Changing a Minibinder Against a YbhB/YbcL Family Protein

The target is a bacterial YbhB/YbcL family Raf kinase inhibitor-like protein.

Target sequence: MKSKLNSIVFALLAVIATGASQVSAQGFQLPNMQVTSNAFPDGSIIPIKYTSHGDNIQPNFTITGAPDETVGYAIIFHDIEVALGGGTGDVTHWIAWDIPSANIPEGSLPEGSVEGNNIAGQASFMGSGAPFADRFHHYVFEFYALSEKIGLPEGSSRDELEAALQGKVIAKAAYVGRYANAQ

Starting binder sequence: MRRSYLDNREDQIEYIYDMLESYFKNKVKKASGDDGDPEQVTELNEKKFEKAVKRVMKLIRRR

Predicted complex (target, then binder):
Amino acid sequence: MKSKLNSIVFALLAVIATGASQVSAQGFQLPNMQVTSNAFPDGSIIPIKYTSHGDNIQPNFTITGAPDETVGYAIIFHDIEVALGGGTGDVTHWIAWDIPSANIPEGSLPEGSVEGNNIAGQASFMGSGAPFADRFHHYVFEFYALSEKIGLPEGSSRDELEAALQGKVIAKAAYVGRYANAQ
Amino acid sequence: MRRSYLDNREDQIEYIYDMLESYFKNKVKKASGDDGDPEQVTELNEKKFEKAVKRVMKLIRRR
């Protein structure tokens, strides 16, 4: 009976050793790309100025830390707290690509940038617009640094942008605002 | 009112309907004549709004 106890101990040691070796195989070298804005702090409440209930002004953004080989940027801005049609889709507020500068001014994109369709079918910025003050929604700006241009025409869909991003993303960052209509 | 919502997903449709209404009010805030006065004018672009509502209703049904 004592030999079976030794076999159990060896099996436990082998499991521990195999588990430890998996961690050493991968060092993700994720670029430290960050996004800042003068419009509102990351994770904070979006001022009315930048919303569809106010002036519908696109916020400014500054991107830092993108890889040197970056040729442009893409943005997907969406309300993740809507389950469109009861699925995983949500409300697309703004998509843009081939943005040639890390400095995005308030109210416009740098020359050369291309915009695609928001949920209303308009190739433009749609500010946050949760109707009644039932709760705060989280609106996410996803930023992507690109190794090559997307090249899609103005008014392309979010699905087309997401497909075109495959294999071209070399850094990512997020910027989050919260909004609820105070009414 | 005469805003029509689907029986299912009424809360989601109401959110999107009111959001689209607000968005298309802001789109016309600089409509001005030849005078070029920079005063802000807010009015609803009803044709674009109704077209967008129909578009979203189709998207919801596909899901």

Every structure here is computed, and every effect comes from comparing predicted interfaces, not from measurement.

What happens when the binder takes the swaps F24L and K48S? Phe24, in its first helix, rests against the target's Ala120 and Gln122, while Lys48, in its second, grazes Gln122. The predicted effect is negative, and the starting design remains the parent sequence, the best so far. The mutant cannot be placed reliably on the target. Shrinking both side chains may leave this patch poorly covered, but neither swap can be blamed alone.

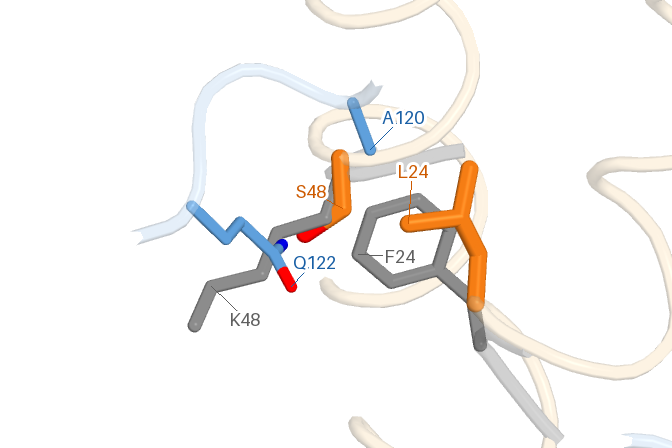
F24L and K48S beside Ala120 and Gln122, with old side chains gray, new ones orange and target residues blue. In every panel, a dashed line is a polar contact in that particular model; a bond that most other predictions lack is treated as absent in the text.

What about M19L, where the first helix's methionine lies against the target's Val91, Met126 and Gly129? Here the predicted effect is positive, and the swap enters the parent sequence. Leucine keeps Met126 and trades the other partners for His93, while the binder's Ile16 reaches Val91. A branched, less flexible side chain probably fits this largely nonpolar spot better.

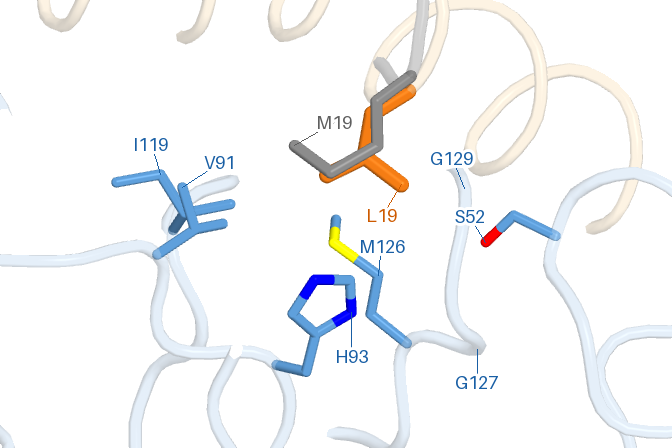
M19L among the target's Val91, His93, Met126 and Gly129.

How do Y23F and K27E fare together? Tyr23 contacts the target's Ala120, Gln122 and Met126 and hydrogen-bonds to Ser124; Lys27, a turn along the helix, brushes Gln122 and Ser124. The pair has a positive predicted effect and is carried forward. Phe23 gives up the hydrogen bond, keeps the ring's contacts and adds Asn56, which Glu27 just reaches. Elsewhere, the binder's Tyr5 gains the target's Pro131 and His137. The hydroxyl at position 23 seems dispensable, though the credit cannot be divided.

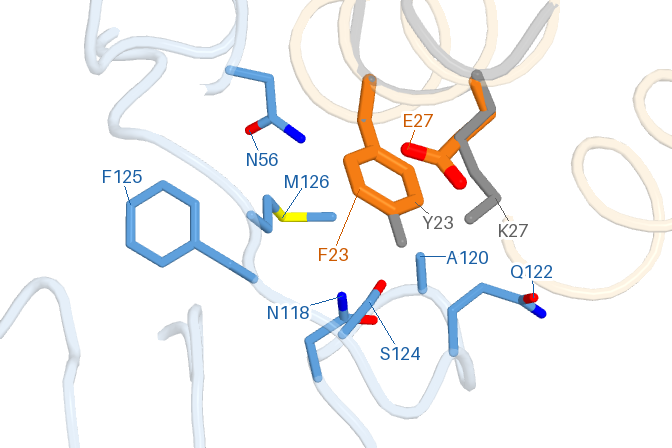
Y23F and K27E near the target's Asn56, Ala120, Gln122, Ser124 and Met126.

Lys29, also in the first helix, makes only glancing contact with the target's Asp55, so what does K29V do? The predicted effect is strongly negative. Valine finds no lasting partner, and the binder's Tyr5 lets go of His137. So light a contact hardly explains the size of the drop; losing a positive charge near aspartate, and valine's poor fit in helices, may both contribute.

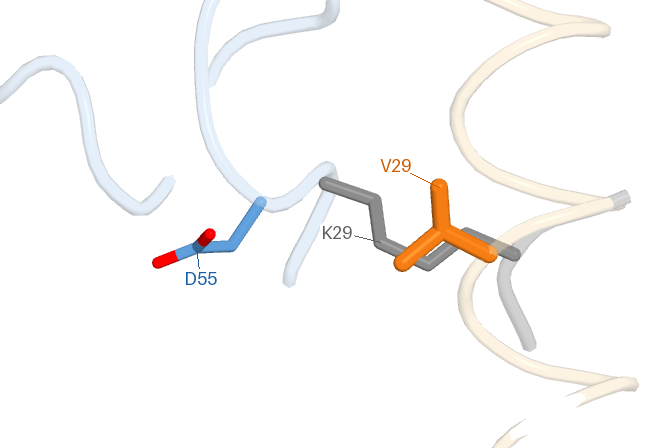
K29V beside the target's Asp55.

And K30V next door, where lysine hydrogen-bonds to the backbone of the target's Asn56? This too has a large negative predicted effect. Val30 makes no consistent contact, presumably because a short hydrocarbon side chain can neither reach that backbone nor donate a hydrogen bond.

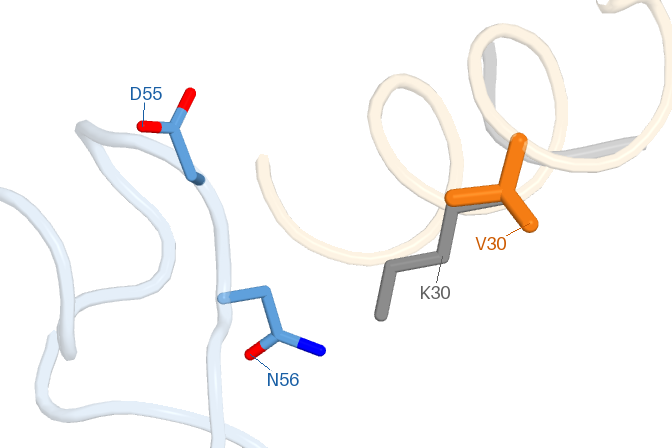
K30V with the target's Asp55 and Asn56.

What follows from Y15D with L20N? Both sit in the first helix, where Tyr15 hydrogen-bonds to the target's Asp79 and lies against Val82, Val91, Ala130 and Pro131, and Leu20 meets Ala120. In the prediction the effect is sharply negative, and no dependable binding arrangement emerges. Small polar residues probably cover these nonpolar surfaces badly, and Asp15 could be repelled by Asp79, but the swaps are not separated.

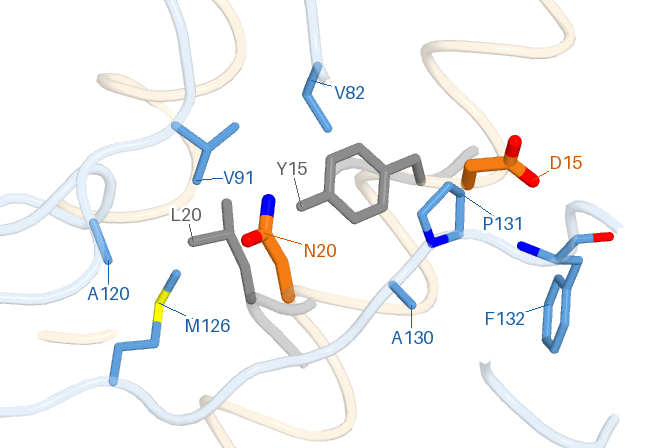
Y15D and L20N with the target's Val82, Val91, Ala120, Ala130 and Pro131.

What if Y5W comes with N26K? Tyr5, in the binder's opening loop, touches the target's Pro131 and hydrogen-bonds to His137. Asn26, in the first helix, hydrogen-bonds to the backbone of Ser52 and Gly54 and nestles against Asp55 and Asn56. The mutant shows a strongly negative predicted effect. Its position on the target is uncertain, so new contacts cannot be read. Lysine may be too long to copy asparagine's bonds, or the bulkier tryptophan may interfere.

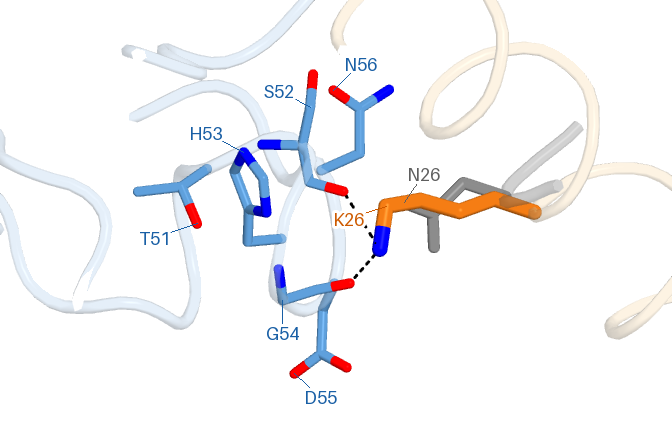
N26K at the target's loop from Thr51 to Asn56.

What does F24Y do, adding a hydroxyl to the ring that rests on the target's Ala120 and Gln122? The predicted effect is negative. Tyrosine keeps both contacts and even hydrogen-bonds to Gln122, while the distant binder residue Tyr5 loses His137. The local contacts do not explain the result, but they show that a new hydrogen bond need not improve a design.

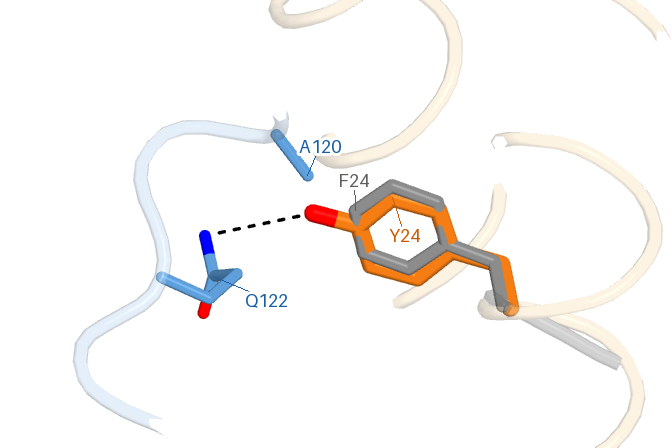
F24Y against the target's Ala120 and Gln122.

How about R2A and R63Q, at the binder's two ends? Arg2 skims the target's Phe132 and Asp134; Arg63 lies along Gly85 and Gly86, hydrogen-bonding to the Gly85 backbone. Together they give a negative predicted effect. Ala2 has no regular partner, Gln63 only grazes Gly85, and the binder's Gln12 loses its bond to the Ala83 backbone. Either arginine's reach or charge could be what is missed.

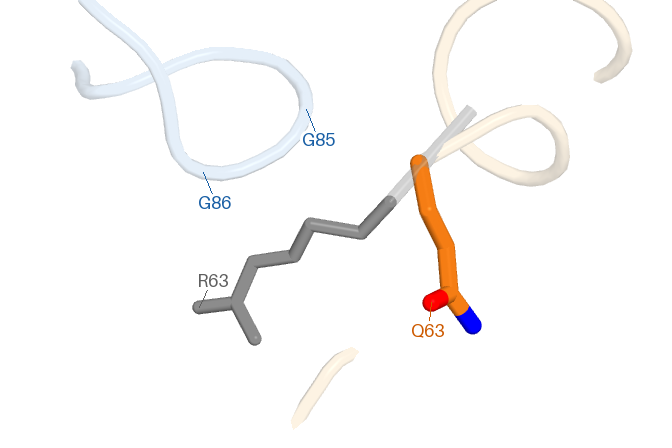
R63Q beside the target's Gly85 and Gly86.

What about N26R alone, replacing the asparagine bonded to the backbone of the target's Ser52 and Gly54? The effect is predicted to be negative. Arginine retains Ser52 and Asn56 but loses Gly54 and Asp55, and the binder's Asp18 drops its hydrogen bond to His53. As the lysine mutant also suggests, this loop seems to suit a compact amide better than a long cation, despite the nearby aspartate.

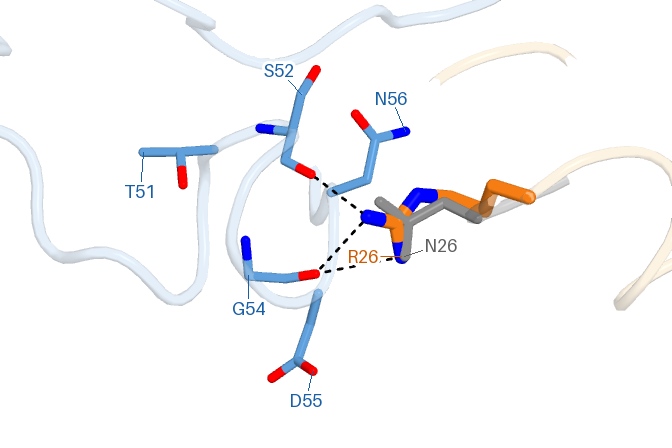
N26R with the target's Ser52, Gly54, Asp55 and Asn56.

Does S22A matter, given that this first-helix serine sits against the target's Ser52? The predicted effect is about neutral, and the parent sequence keeps serine. Alanine makes the same contact, although the binder's Asp18 loses its bond to His53. Small size may count for more here than the hydroxyl.

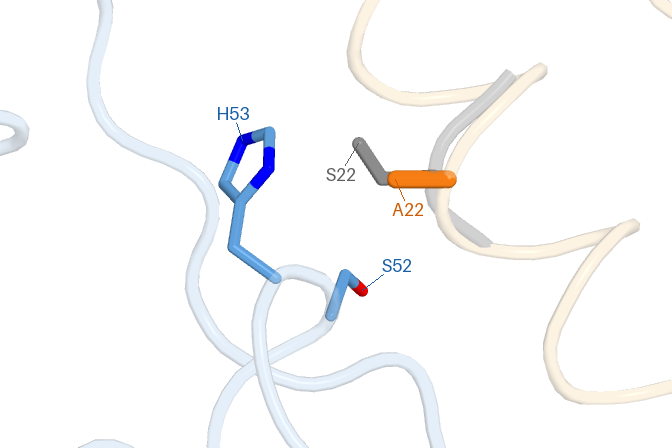
S22A near the target's Ser52 and His53.

What comes of F24M with E27D, when Phe24 covers the target's Ala120 and Gln122 and Glu27 scarcely reaches Asn56? A large negative effect is predicted. Met24 only skims the ring's former partners, and Asp27 brushes Gln122 instead of Asn56. Asp27 may share the blame, but with leucine, tyrosine and methionine all appearing in poorer mutants, position 24 seems to prefer a plain aromatic ring.

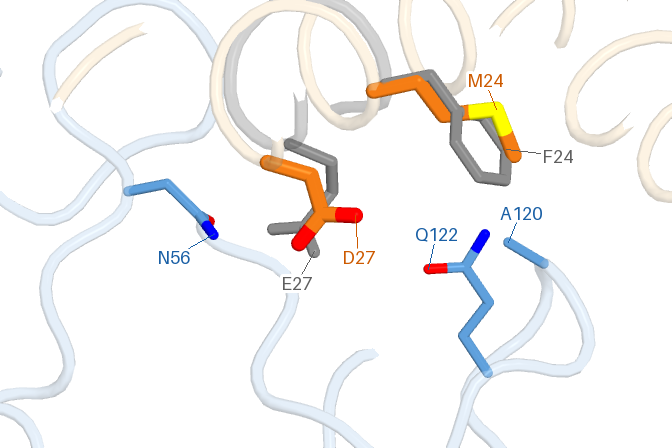
F24M and E27D with the target's Asn56, Ala120 and Gln122.

What do D35G and L59I bring? Asp35, in the loop between the helices, has no stable target contact, and Leu59, in the second helix, lightly meets the target's Leu84 and Gly85. The predicted effect comes out positive, and both join the parent sequence. Ile59 settles against Leu84, while Gly35 still has no partner. Closer nonpolar packing or a freer loop could be responsible. The binder's Tyr5 loses Pro131 and His137 here, so those contacts appear not to be essential.

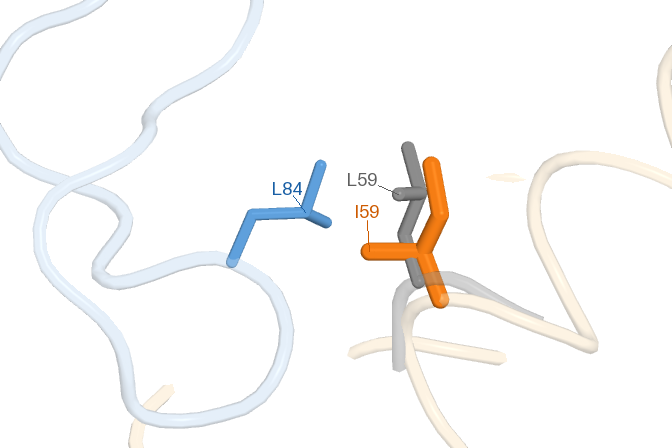
L59I beside the target's Leu84.

And L20Y with F23Q, where Leu20 touches the target's Ala120 and Phe23 spans Ala120, Gln122 and Met126? Their predicted effect is heavily negative, with no trustworthy placement of the binder. Glutamine removes a ring from a broad contact, and tyrosine may crowd the space leucine filled; either could be enough.

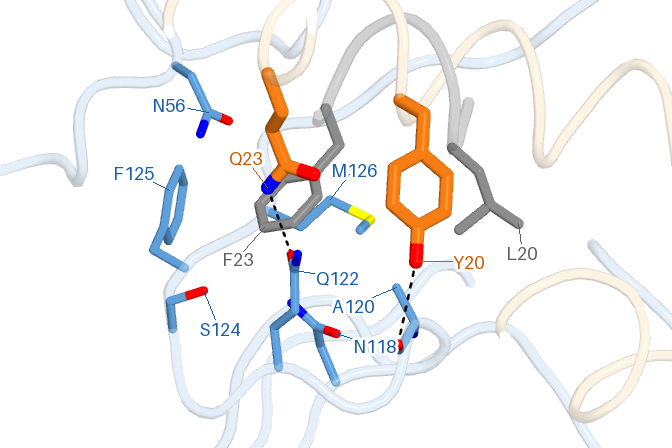
L20Y and F23Q near the target's Ala120, Gln122 and Met126.

What happens with I16M, where the first helix's isoleucine touches the target's Leu84? The swap has a positive predicted effect and is kept. Methionine holds Leu84 and extends to Val91 and Ile119, so its longer, flexible chain probably fills the nonpolar space between them. The binder's Ser4, Leu6 and Gln12 also gain contacts, with Asp134, Val82 and Leu84 respectively.

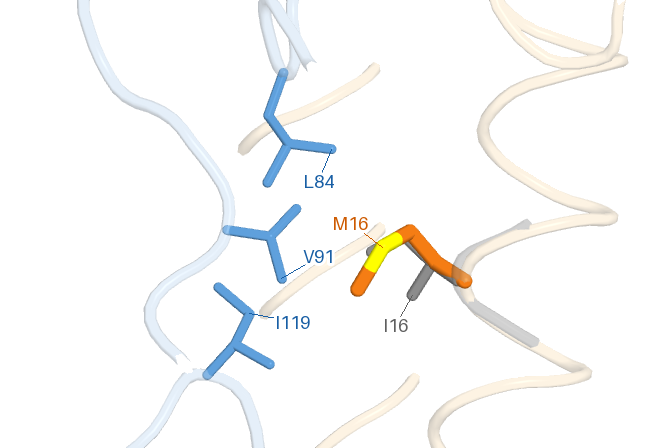
I16M among the target's Leu84, Val91 and Ile119.

How does S22A fare in this new parent sequence, where serine still meets the target's Ser52? Again the prediction is essentially unchanged, and serine stays. Alanine preserves that contact, while the binder's Ser4 and Asp18 lose hydrogen bonds to Asp134 and His53, apparently at little cost.

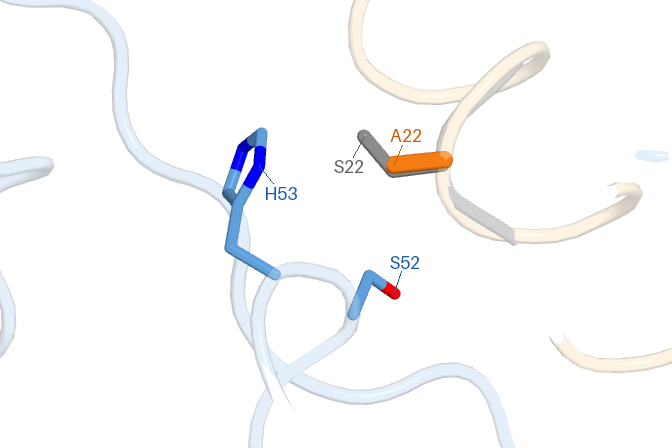
S22A in the updated parent sequence, beside the target's Ser52 and His53.

The best design overall carries I16M, M19L, Y23F, K27E, D35G and L59I. Its interface is confidently modelled and is predicted to be far better than the starting one.

Final binder sequence: MRRSYLDNREDQIEYMYDLLESFFKNEVKKASGDGGDPEQVTELNEKKFEKAVKRVMKIIRRR

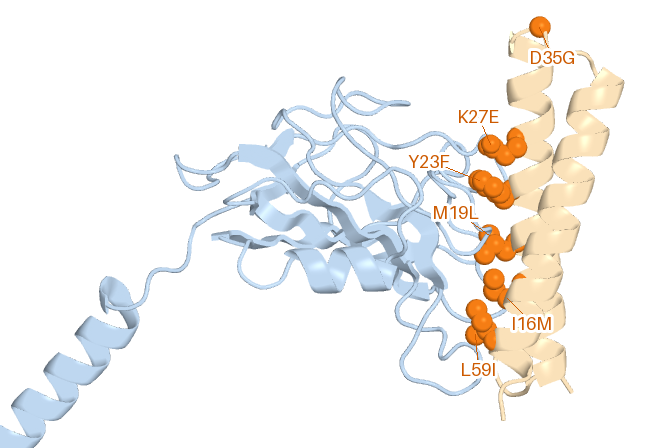
The final complex, with the target pale blue, the binder pale orange and side chains that differ from the start as orange spheres.

So what does this target want from a binder? The predictions favor a largely nonpolar face on the first helix: methionine at 16 between the target's Leu84, Val91 and Ile119, and leucine at 19 against His93 and Met126. Mutants with paired swaps also support Tyr15 by Pro131, Leu20, Phe23 and Phe24 around Ala120, and Ile59 from the second helix against Leu84. At the target's Ser52 to Asn56 loop, the predictions favor polar partners: compact Asn26 and long Lys30 for backbone hydrogen bonds, and Lys29, which forms a salt bridge with Asp55 in the final model. Position 22 accepts serine or alanine. They disfavor polar replacements on the nonpolar face, even an added hydroxyl at 24, as well as long cations at 26, valine at 29 or 30, and removing both terminal arginines.